# Mutating a minibinder against a bacterial peptidyl-prolyl cis-trans isomerase

The target is a bacterial peptidyl-prolyl cis-trans isomerase.

Target sequence: MPIGANKVVTLNFTLKDEQGNILDTTENAQPFSYISGQEQILPKLEEEVDSMIIGGKKHISIPAAEAYGEYNEEVVQVVGRENFPQDFLLEVGMQYIASAPDGTKMPFTITNVEGDDITIDFNHPLAGKDLEFDVELLDVRDASPEELAHGHVHGPDGHHHH

Starting minibinder sequence: QSYRKFRRALIRAFLFEPARKKWQEFAQYLAKSFSSTDVRFEDPDDDDDEEELREAVIEIGKSFFADWDDPEFLEEAYDYVLSALR

Modelled complex:
């Protein structure tokens, strides 16, 4: 039986790239929970989890097009060094934030430095990467009416602390 | 150091489907805006101030999650995302 919609799904995962490097994990941290059928997680990941049983483990491969998207060269820009505050370290791999006057903020990665020409890359860090999830399904329960109304998971005691 | 925490927070934020879909749209918007002298660059973790890094992640989330104006949703979703900064 599939898990179905409007459930609180709790799982452990380890996310790796195709080379086996760990990119994120719930190991030594709290498990991850979401409400099913609410488009809260990657559609392909939810599709694969929907067939699992509690206590089950599954390895899930997600191609880039169904994960963080294909790499897009149109969002790569070369800008002059003078556009950066002088105290910024401008090295490949550094991540900073671009701010537009309308308040829009977007992170970027510096991917090349050639003299005064700085290449900034607005792709998601995982764009173009096929992903490997190792998932363990820990629990499935009905979402409460309050959780469904608010669209987020509440703890077992059903309360937020301030 | 702080850049690993920031990168991991971004990965966690985009586990959420609405943010994933919006990323490309906003990236193209800002890439076009770089012909403008009004685009400014900020350091997400100036002087390793964890509060500034937390605020930077929240402000980025507001750009990606236009519908994330529900304080209770932001608190729960961002607790998961912000735990990458700890």
């Amino acid at each position: 039986m599939p898990i179905g919609a409007n459930k609180v799904v709790t799982l452990n995962f380890t996310l790796k790239d195709e080379q086996g490097n760990i990119l994120d994990t719930t190991e030594n941290a709290q498990p991850f929970s979401y409400i099913s059928g609410q488009e809260q997680i990657l559609p392909k990941l939810e599709e694969e989890v929907d067939s699992m049983i509690i206590g089950g483990k599954k390895h899930i491969s997600i191609p880039a097009a169904e994960a963080y998207g294909e790499y897009n060269e149109e969002v790569v820009q070369v800008v002059g060094r003078e556009n950066f505050p002088q105290d910024f370290l401008l090295e490949v791999g550094m991540q900073y934030i671009a701010s537009a006057p309308d308040g829009t903020k977007m992170p970027f990665t510096i991917t090349n430095v050639e003299g005064d020409d700085i290449t900034i890359d607005f792709n998601h860090p995982l764009a173009g990467k096929d992903l490997e999830f190792d998932v363990e399904l820990l629990d499935v329960r009905d979402a409460s009416p309050e959780e469904l109304a608010h669209g987020h998971v509440h703890g077992p005691d059903g309360h937020h602390h301030h | 150091q702080s850049y690993r925490k920031f990168r991991r927070a971004l990965i966690r934020a985009f586990l959420f489907e609405p943010a994933r879909k919006k990323w490309q749209e906003f990236a193209q918007y800002l890439a076009k805006s770089f012909s403008s002298t009004d685009v400014r660059f900020e350091d997400p973790d100036d002087d390793d101030d964890e509060e500034e890094l937390r605020e930077a992640v929240i402000e980025i989330g507001k750009s990606f999650f236009a519908d994330w104006d529900d304080p209770e949703f932001l608190e729960e979703a961002y607790d998961y995302v912000l735990s990458a900064l700890r």

Every structure here is predicted, and each effect comes from comparing computed interfaces rather than from measurement.

## Step 1: A27I/D43F

A27I/D43F is predicted to leave binding about the same. In the binder's second helix, Ile27 touches target Val75 and Phe122, as alanine does. On a binder loop, Phe43 keeps the aspartate's contacts with target Phe88 and Tyr96 and adds Phe84 and Pro85. However, binder Trp23 loses contact with target Met106 and Pro125, along with its hydrogen bond to the Phe122 backbone, so gains and losses may cancel. The starting sequence remains the working design.

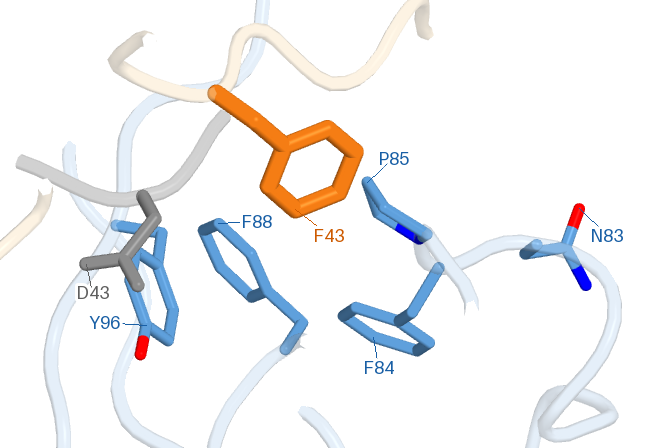
D43F near target Phe84, Pro85, Phe88 and Tyr96, with the old binder laid onto the new pose, the old side chain gray, the new one orange and target residues blue. Throughout, dashed lines are the polar contacts of just the one model drawn; the text follows the consensus of the predictions, so the two can differ.

## Step 2: F6Y/Y80M

The F6Y/Y80M variant is expected to be a weaker binder and is set aside. Phe6, in the binder's first helix, lies against target Gln95, Ile97 and Pro107, whereas the more polar tyrosine retains only Ile97. In the fourth helix, Tyr80 meets target Phe32, but methionine finds no lasting partner. Either loss of aromatic packing could account for the result.

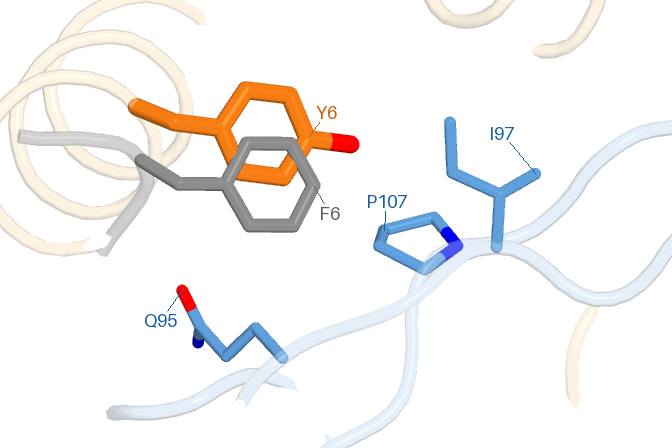
F6Y beside target Gln95, Ile97 and Pro107.

## Step 3: L10E/E59K

L10E/E59K is predicted to diminish binding sharply, and neither mutation is kept. In the working design, first-helix Leu10 touches target Pro107, and third-helix Glu59 touches target Lys105. The variant cannot be placed reliably, so its contacts are unknown. Burying a glutamate against proline could be costly, as could bringing two positive lysines together.

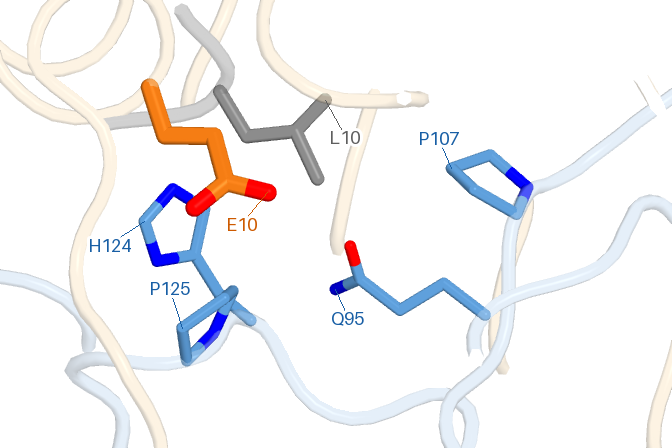
L10E with target Gln95, Pro107, His124 and Pro125.

## Step 4: D43I

With D43I, predicted binding is essentially unchanged, and the working design stays. Isoleucine meets target Phe88 and Tyr96 just as aspartate does, while neighboring binder Pro44 loses target Tyr96 and Ile97. Together with step 1, this suggests that a hydrophobic side chain offers little at this loop position, despite its aromatic surroundings.

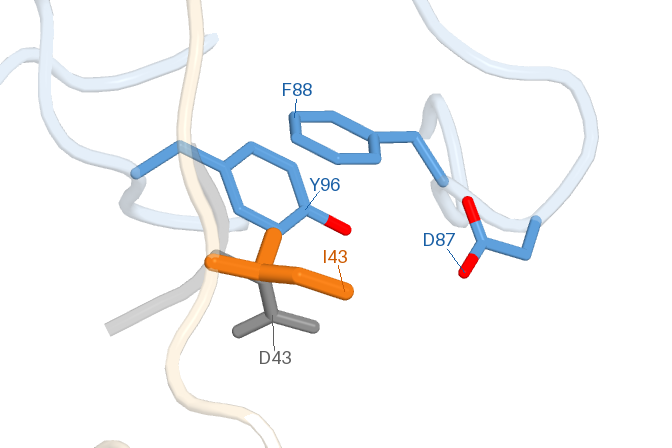
D43I next to target Asp87, Phe88 and Tyr96.

## Step 5: R40V/I60D

R40V/I60D is expected to give a much weaker binder and is discarded. In the working design, strand residue Arg40 forms a backbone-to-backbone hydrogen bond with target Ser99, and third-helix Ile60 rests against target Ile97 and Pro107. No trustworthy arrangement emerges for the variant. Valine can in principle keep a backbone bond, so the charged aspartate facing nonpolar partners is the likelier cause, though it is not tested alone.

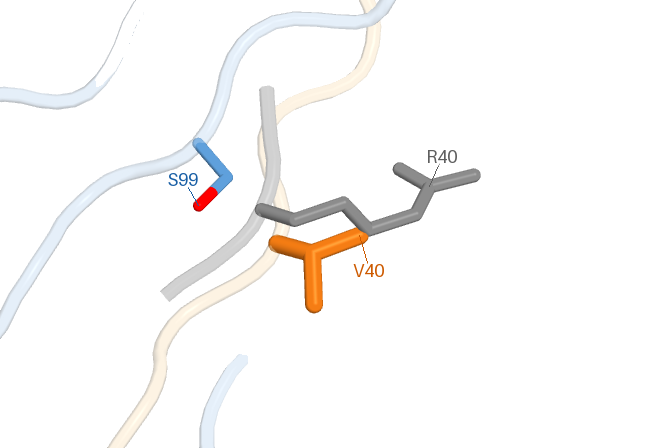
R40V alongside target Ser99.

## Step 6: I60V

I60V makes no appreciable difference to predicted binding, so Ile60 stays. Valine is one carbon smaller but still reaches target Ile97 and Pro107. Read alongside step 5, this suggests that nonpolar character matters more here than exact size.

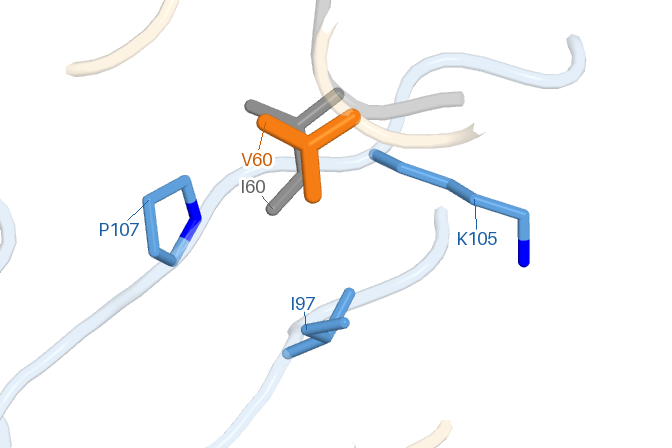
I60V with target Ile97, Lys105 and Pro107.

## Step 7: L10E/D38N

Combining L10E/D38N is predicted to diminish binding greatly, and the pair is dropped. Before mutation, binder Leu10 touches target Pro107 and loop residue Asp38 touches target Pro101; afterward, the binder's placement is too uncertain to interpret. L10E is shared with step 3, which points toward a poorly tolerated charge at position 10 without isolating it.

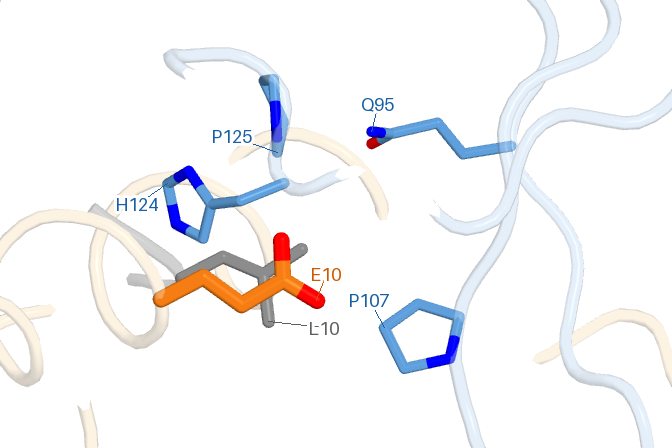
L10E near target Gln95, Pro107, His124 and Pro125.

## Step 8: V39A/F41T

The V39A/F41T variant is expected to bind about as well as the working design and is not adopted. On the binder's strand, Phe41 contacts target Asn83, Phe84, Ala98, Phe108 and Ile120, of which threonine keeps Phe84 and Phe108. Loop position 39 only grazes the target as either valine or alanine. Binder Leu30 gains target Ala98, but the contacts do not readily explain why losing the ring costs so little.

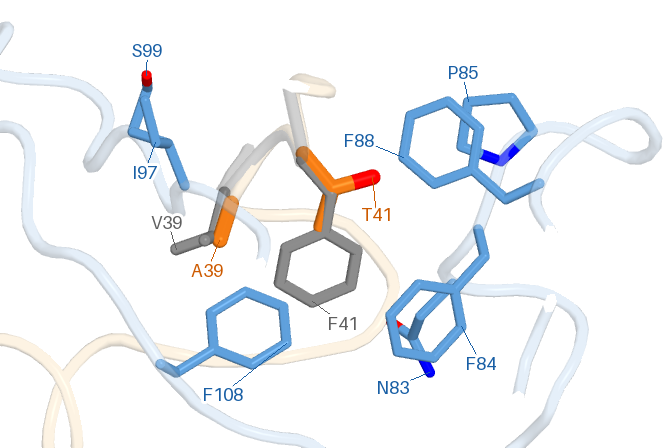
V39A/F41T amid target residues including Asn83, Phe84, Ser99 and Phe108.

## Step 9: E59L

Predicted binding holds steady with E59L, and the working design keeps Glu59. Leucine lies against target Lys105, as glutamate does. Lysine has a long hydrocarbon stem beneath its charged tip, so this contact may depend more on packing than on charge attraction.

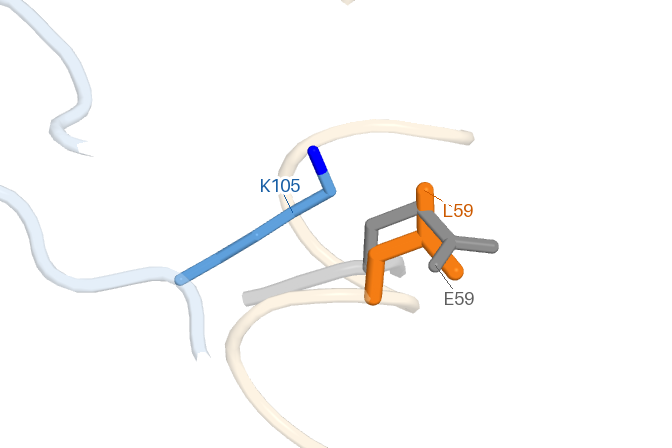
E59L beside target Lys105.

## Step 10: L10Y

L10Y is predicted to diminish binding and is not retained. Tyrosine keeps leucine's contact with target Pro107 and also reaches Gln95 and Pro125, showing that extra contacts need not mean a better fit. Considering the glutamate variants too, this site seems to suit a moderately sized nonpolar side chain better than a charge or a bulky ring with a polar tip.

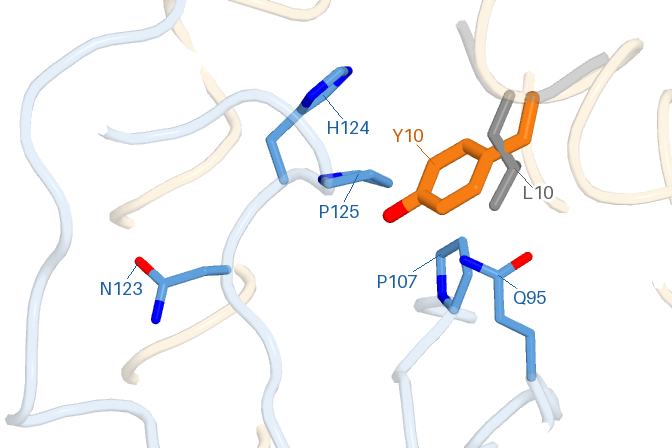
L10Y among target Gln95, Pro107, Asn123, His124 and Pro125.

## Step 11: L30R

L30R is expected to have little net effect on binding and is not carried forward. Leu30, in the binder's second helix, sits against target Met106 and Phe122, while arginine merely brushes Gln77, Ala100, Asp102 and Thr104. Binder Phe26 and Phe34 now contact target Met106, which may make up for the missing leucine.

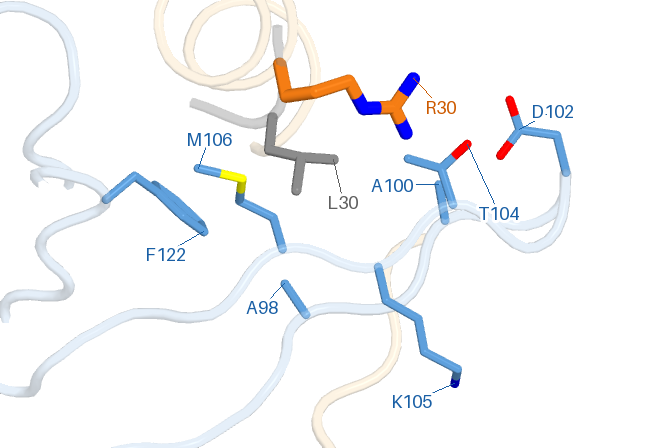
L30R with target Ala100, Asp102, Thr104, Met106 and Phe122.

## Step 12: F26L

F26L is predicted to boost binding, and this variant becomes the working design. In the second helix, Phe26 only skims target Met106, whereas leucine settles against target Thr104. Meanwhile, binder Arg7 and Ser63 lose their respective contacts with target Pro125 and Thr104. The smaller, more flexible side chain may let the helix seat more comfortably, though the contacts offer only a partial explanation.

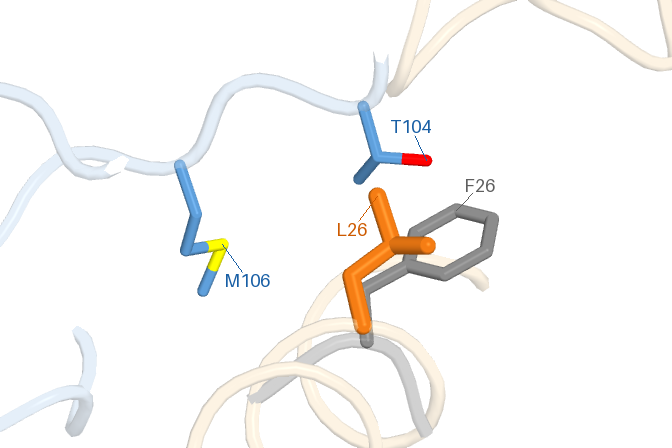
F26L next to target Thr104 and Met106.

## Step 13: F34M/D38G

Adding F34M/D38G leaves predicted binding roughly level, so the working design still carries only F26L. In that design, loop residue Phe34 touches target Gln77, Val79, Ile120 and Phe122; methionine keeps Ile120 and Phe122. Glycine at position 38 makes only glancing contact with target Pro101, the aspartate's partner. An unfavorable approach between binder Asp46 and target Asp87 also disappears, perhaps offsetting the lost packing.

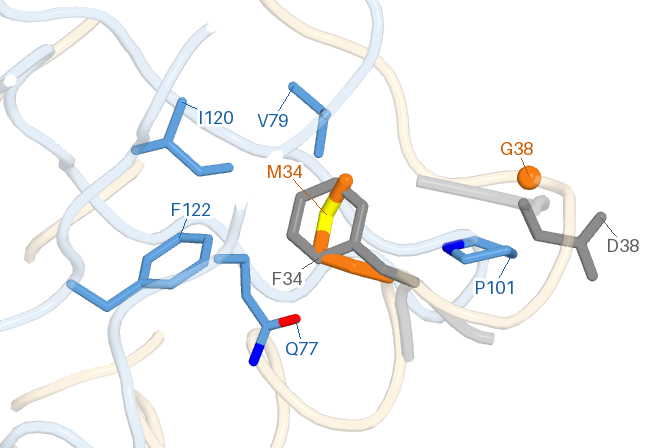
F34M/D38G with target Gln77, Val79, Pro101, Ile120 and Phe122.

## Step 14: Q24L/E59F

With Q24L/E59F, the design is expected to be a far weaker binder, and both mutations are rejected. Second-helix Gln24 has no stable target partner, and leucine scarcely reaches target Asn72. Phe59 keeps target Lys105 and adds Thr104, while binder Tyr29 loses target Ala100. These modest shifts do not explain so large an effect. Since leucine is tolerated at position 59, losing the charge alone is an unlikely cause.

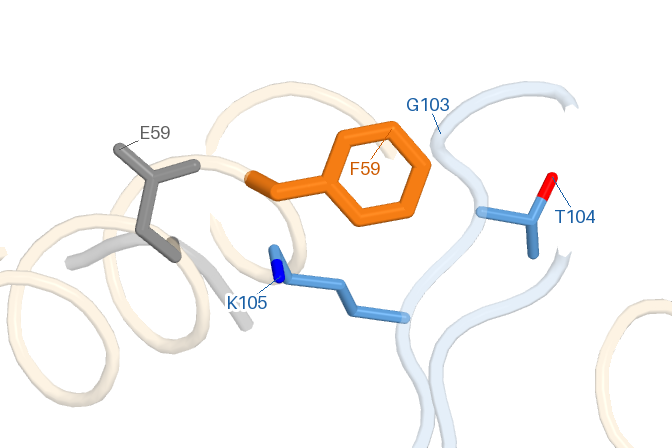
E59F near target Gly103, Thr104 and Lys105.

## Step 15: Y3Q/L30F

The Y3Q/L30F variant is expected to be a stronger binder, and both mutations join F26L in the working design. In the first helix, Tyr3 only grazes target Gln95, whereas glutamine contacts Met94 and Gln95 and hydrogen-bonds to the Gln95 backbone. Phe30 keeps the leucine's current partners, target Ala98, Thr104, Met106 and Phe122, and extends to Ser99, Ala100 and Lys105.

Binder Tyr29 loses target Thr104 and its hydrogen bond to Asp102. The glutamine's new bond, the broader ring at position 30, or both may outweigh that loss.

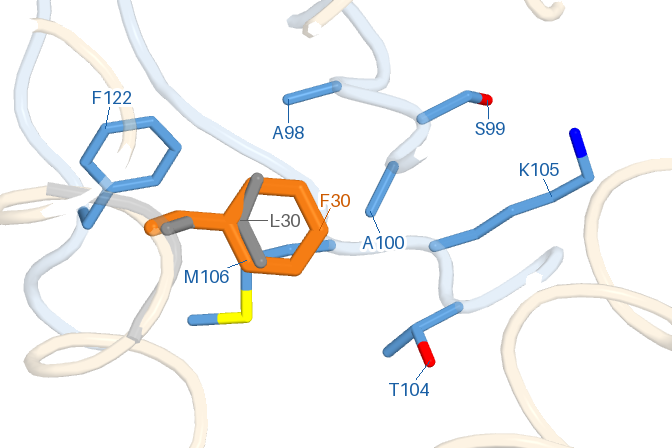
L30F among target Ala98, Ser99, Ala100, Thr104, Lys105, Met106 and Phe122.

## Step 16: F14A/V39Y

F14A/V39Y is predicted to boost binding, and the working design takes on both mutations. In the first helix, Ala14 keeps the phenylalanine's contact with target Tyr68 but gives up His124, which now forms a backbone hydrogen bond with binder Leu10. Val39 touches only target Ala98, while tyrosine also reaches Ile120, Phe122 and Gln77, hydrogen-bonding to the last.

Tyrosine's ring and hydroxyl plausibly suit this mixed nonpolar and polar patch, and alanine may give the first helix room to settle. Their contributions cannot be separated.

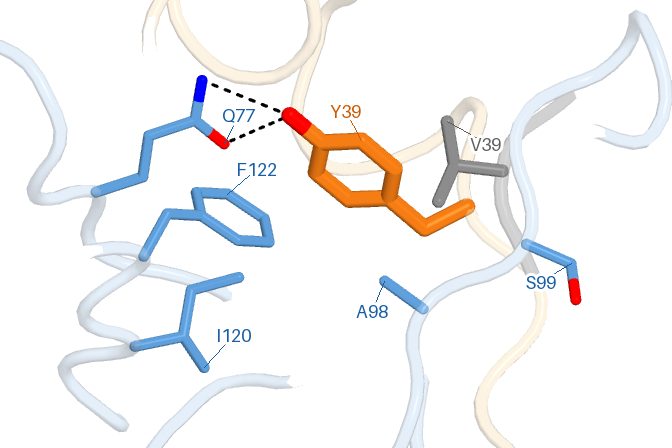
V39Y with target Gln77, Ala98, Ser99, Ile120 and Phe122.

## The final design

The best design overall carries Y3Q/F14A/F26L/L30F/V39Y. It is expected to be a much stronger binder than the starting design, and its interface is predicted with confidence.

Final sequence: QSQRKFRRALIRAALFEPARKKWQELAQYFAKSFSSTDYRFEDPDDDDDEEELREAVIEIGKSFFADWDDPEFLEEAYDYVLSALR

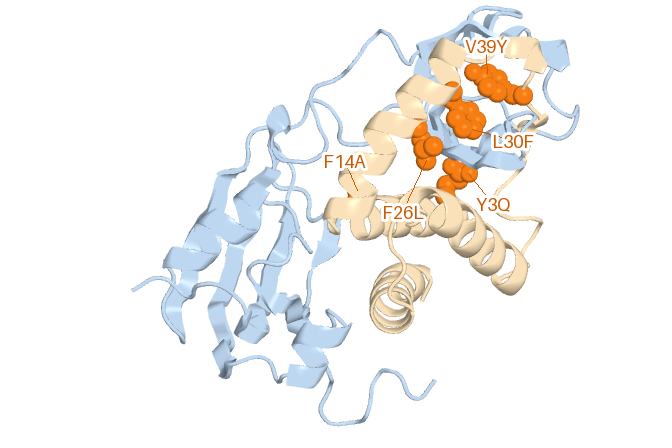
The final complex, with the target pale blue, the binder pale orange and the side chains that differ from the start as orange spheres.

## What this target wants from a binder

The predictions favor nonpolar cover over target Ile97, Met106 and Pro107, supplied by binder Phe6, Leu10, Trp23, Leu26, Ile60 and Phe64. Leucine at position 26 is the only substitution predicted to help in a step of its own. Nearby, the favored design places aromatic Phe30 and Tyr39 against target Ala98 and Phe122. It also has hydrogen-bonding Gln3 by target Gln95 and small Ala14 by target Tyr68, although the evidence for these four residues comes from paired mutations.

Other modelled anchors persist from the start. Binder Arg40 and Glu42 pair their backbones with target Ser99 and Ile97, as binder Leu15 and Glu17 do with target Leu42 and Gln40. Salt bridges join binder Arg12 to target Asp24 and binder Glu42 to target Lys105.

The predictions argue against tyrosine at binder position 10 and, on paired evidence, against acidic residues at 10 or 60. The combinations F6Y/Y80M and Q24L/E59F are also disfavored, and hydrophobic replacements at 43 or 59 bring no predicted gain. Overall, the models favor side chains matched in size and polarity to their site over those that simply touch more of the target.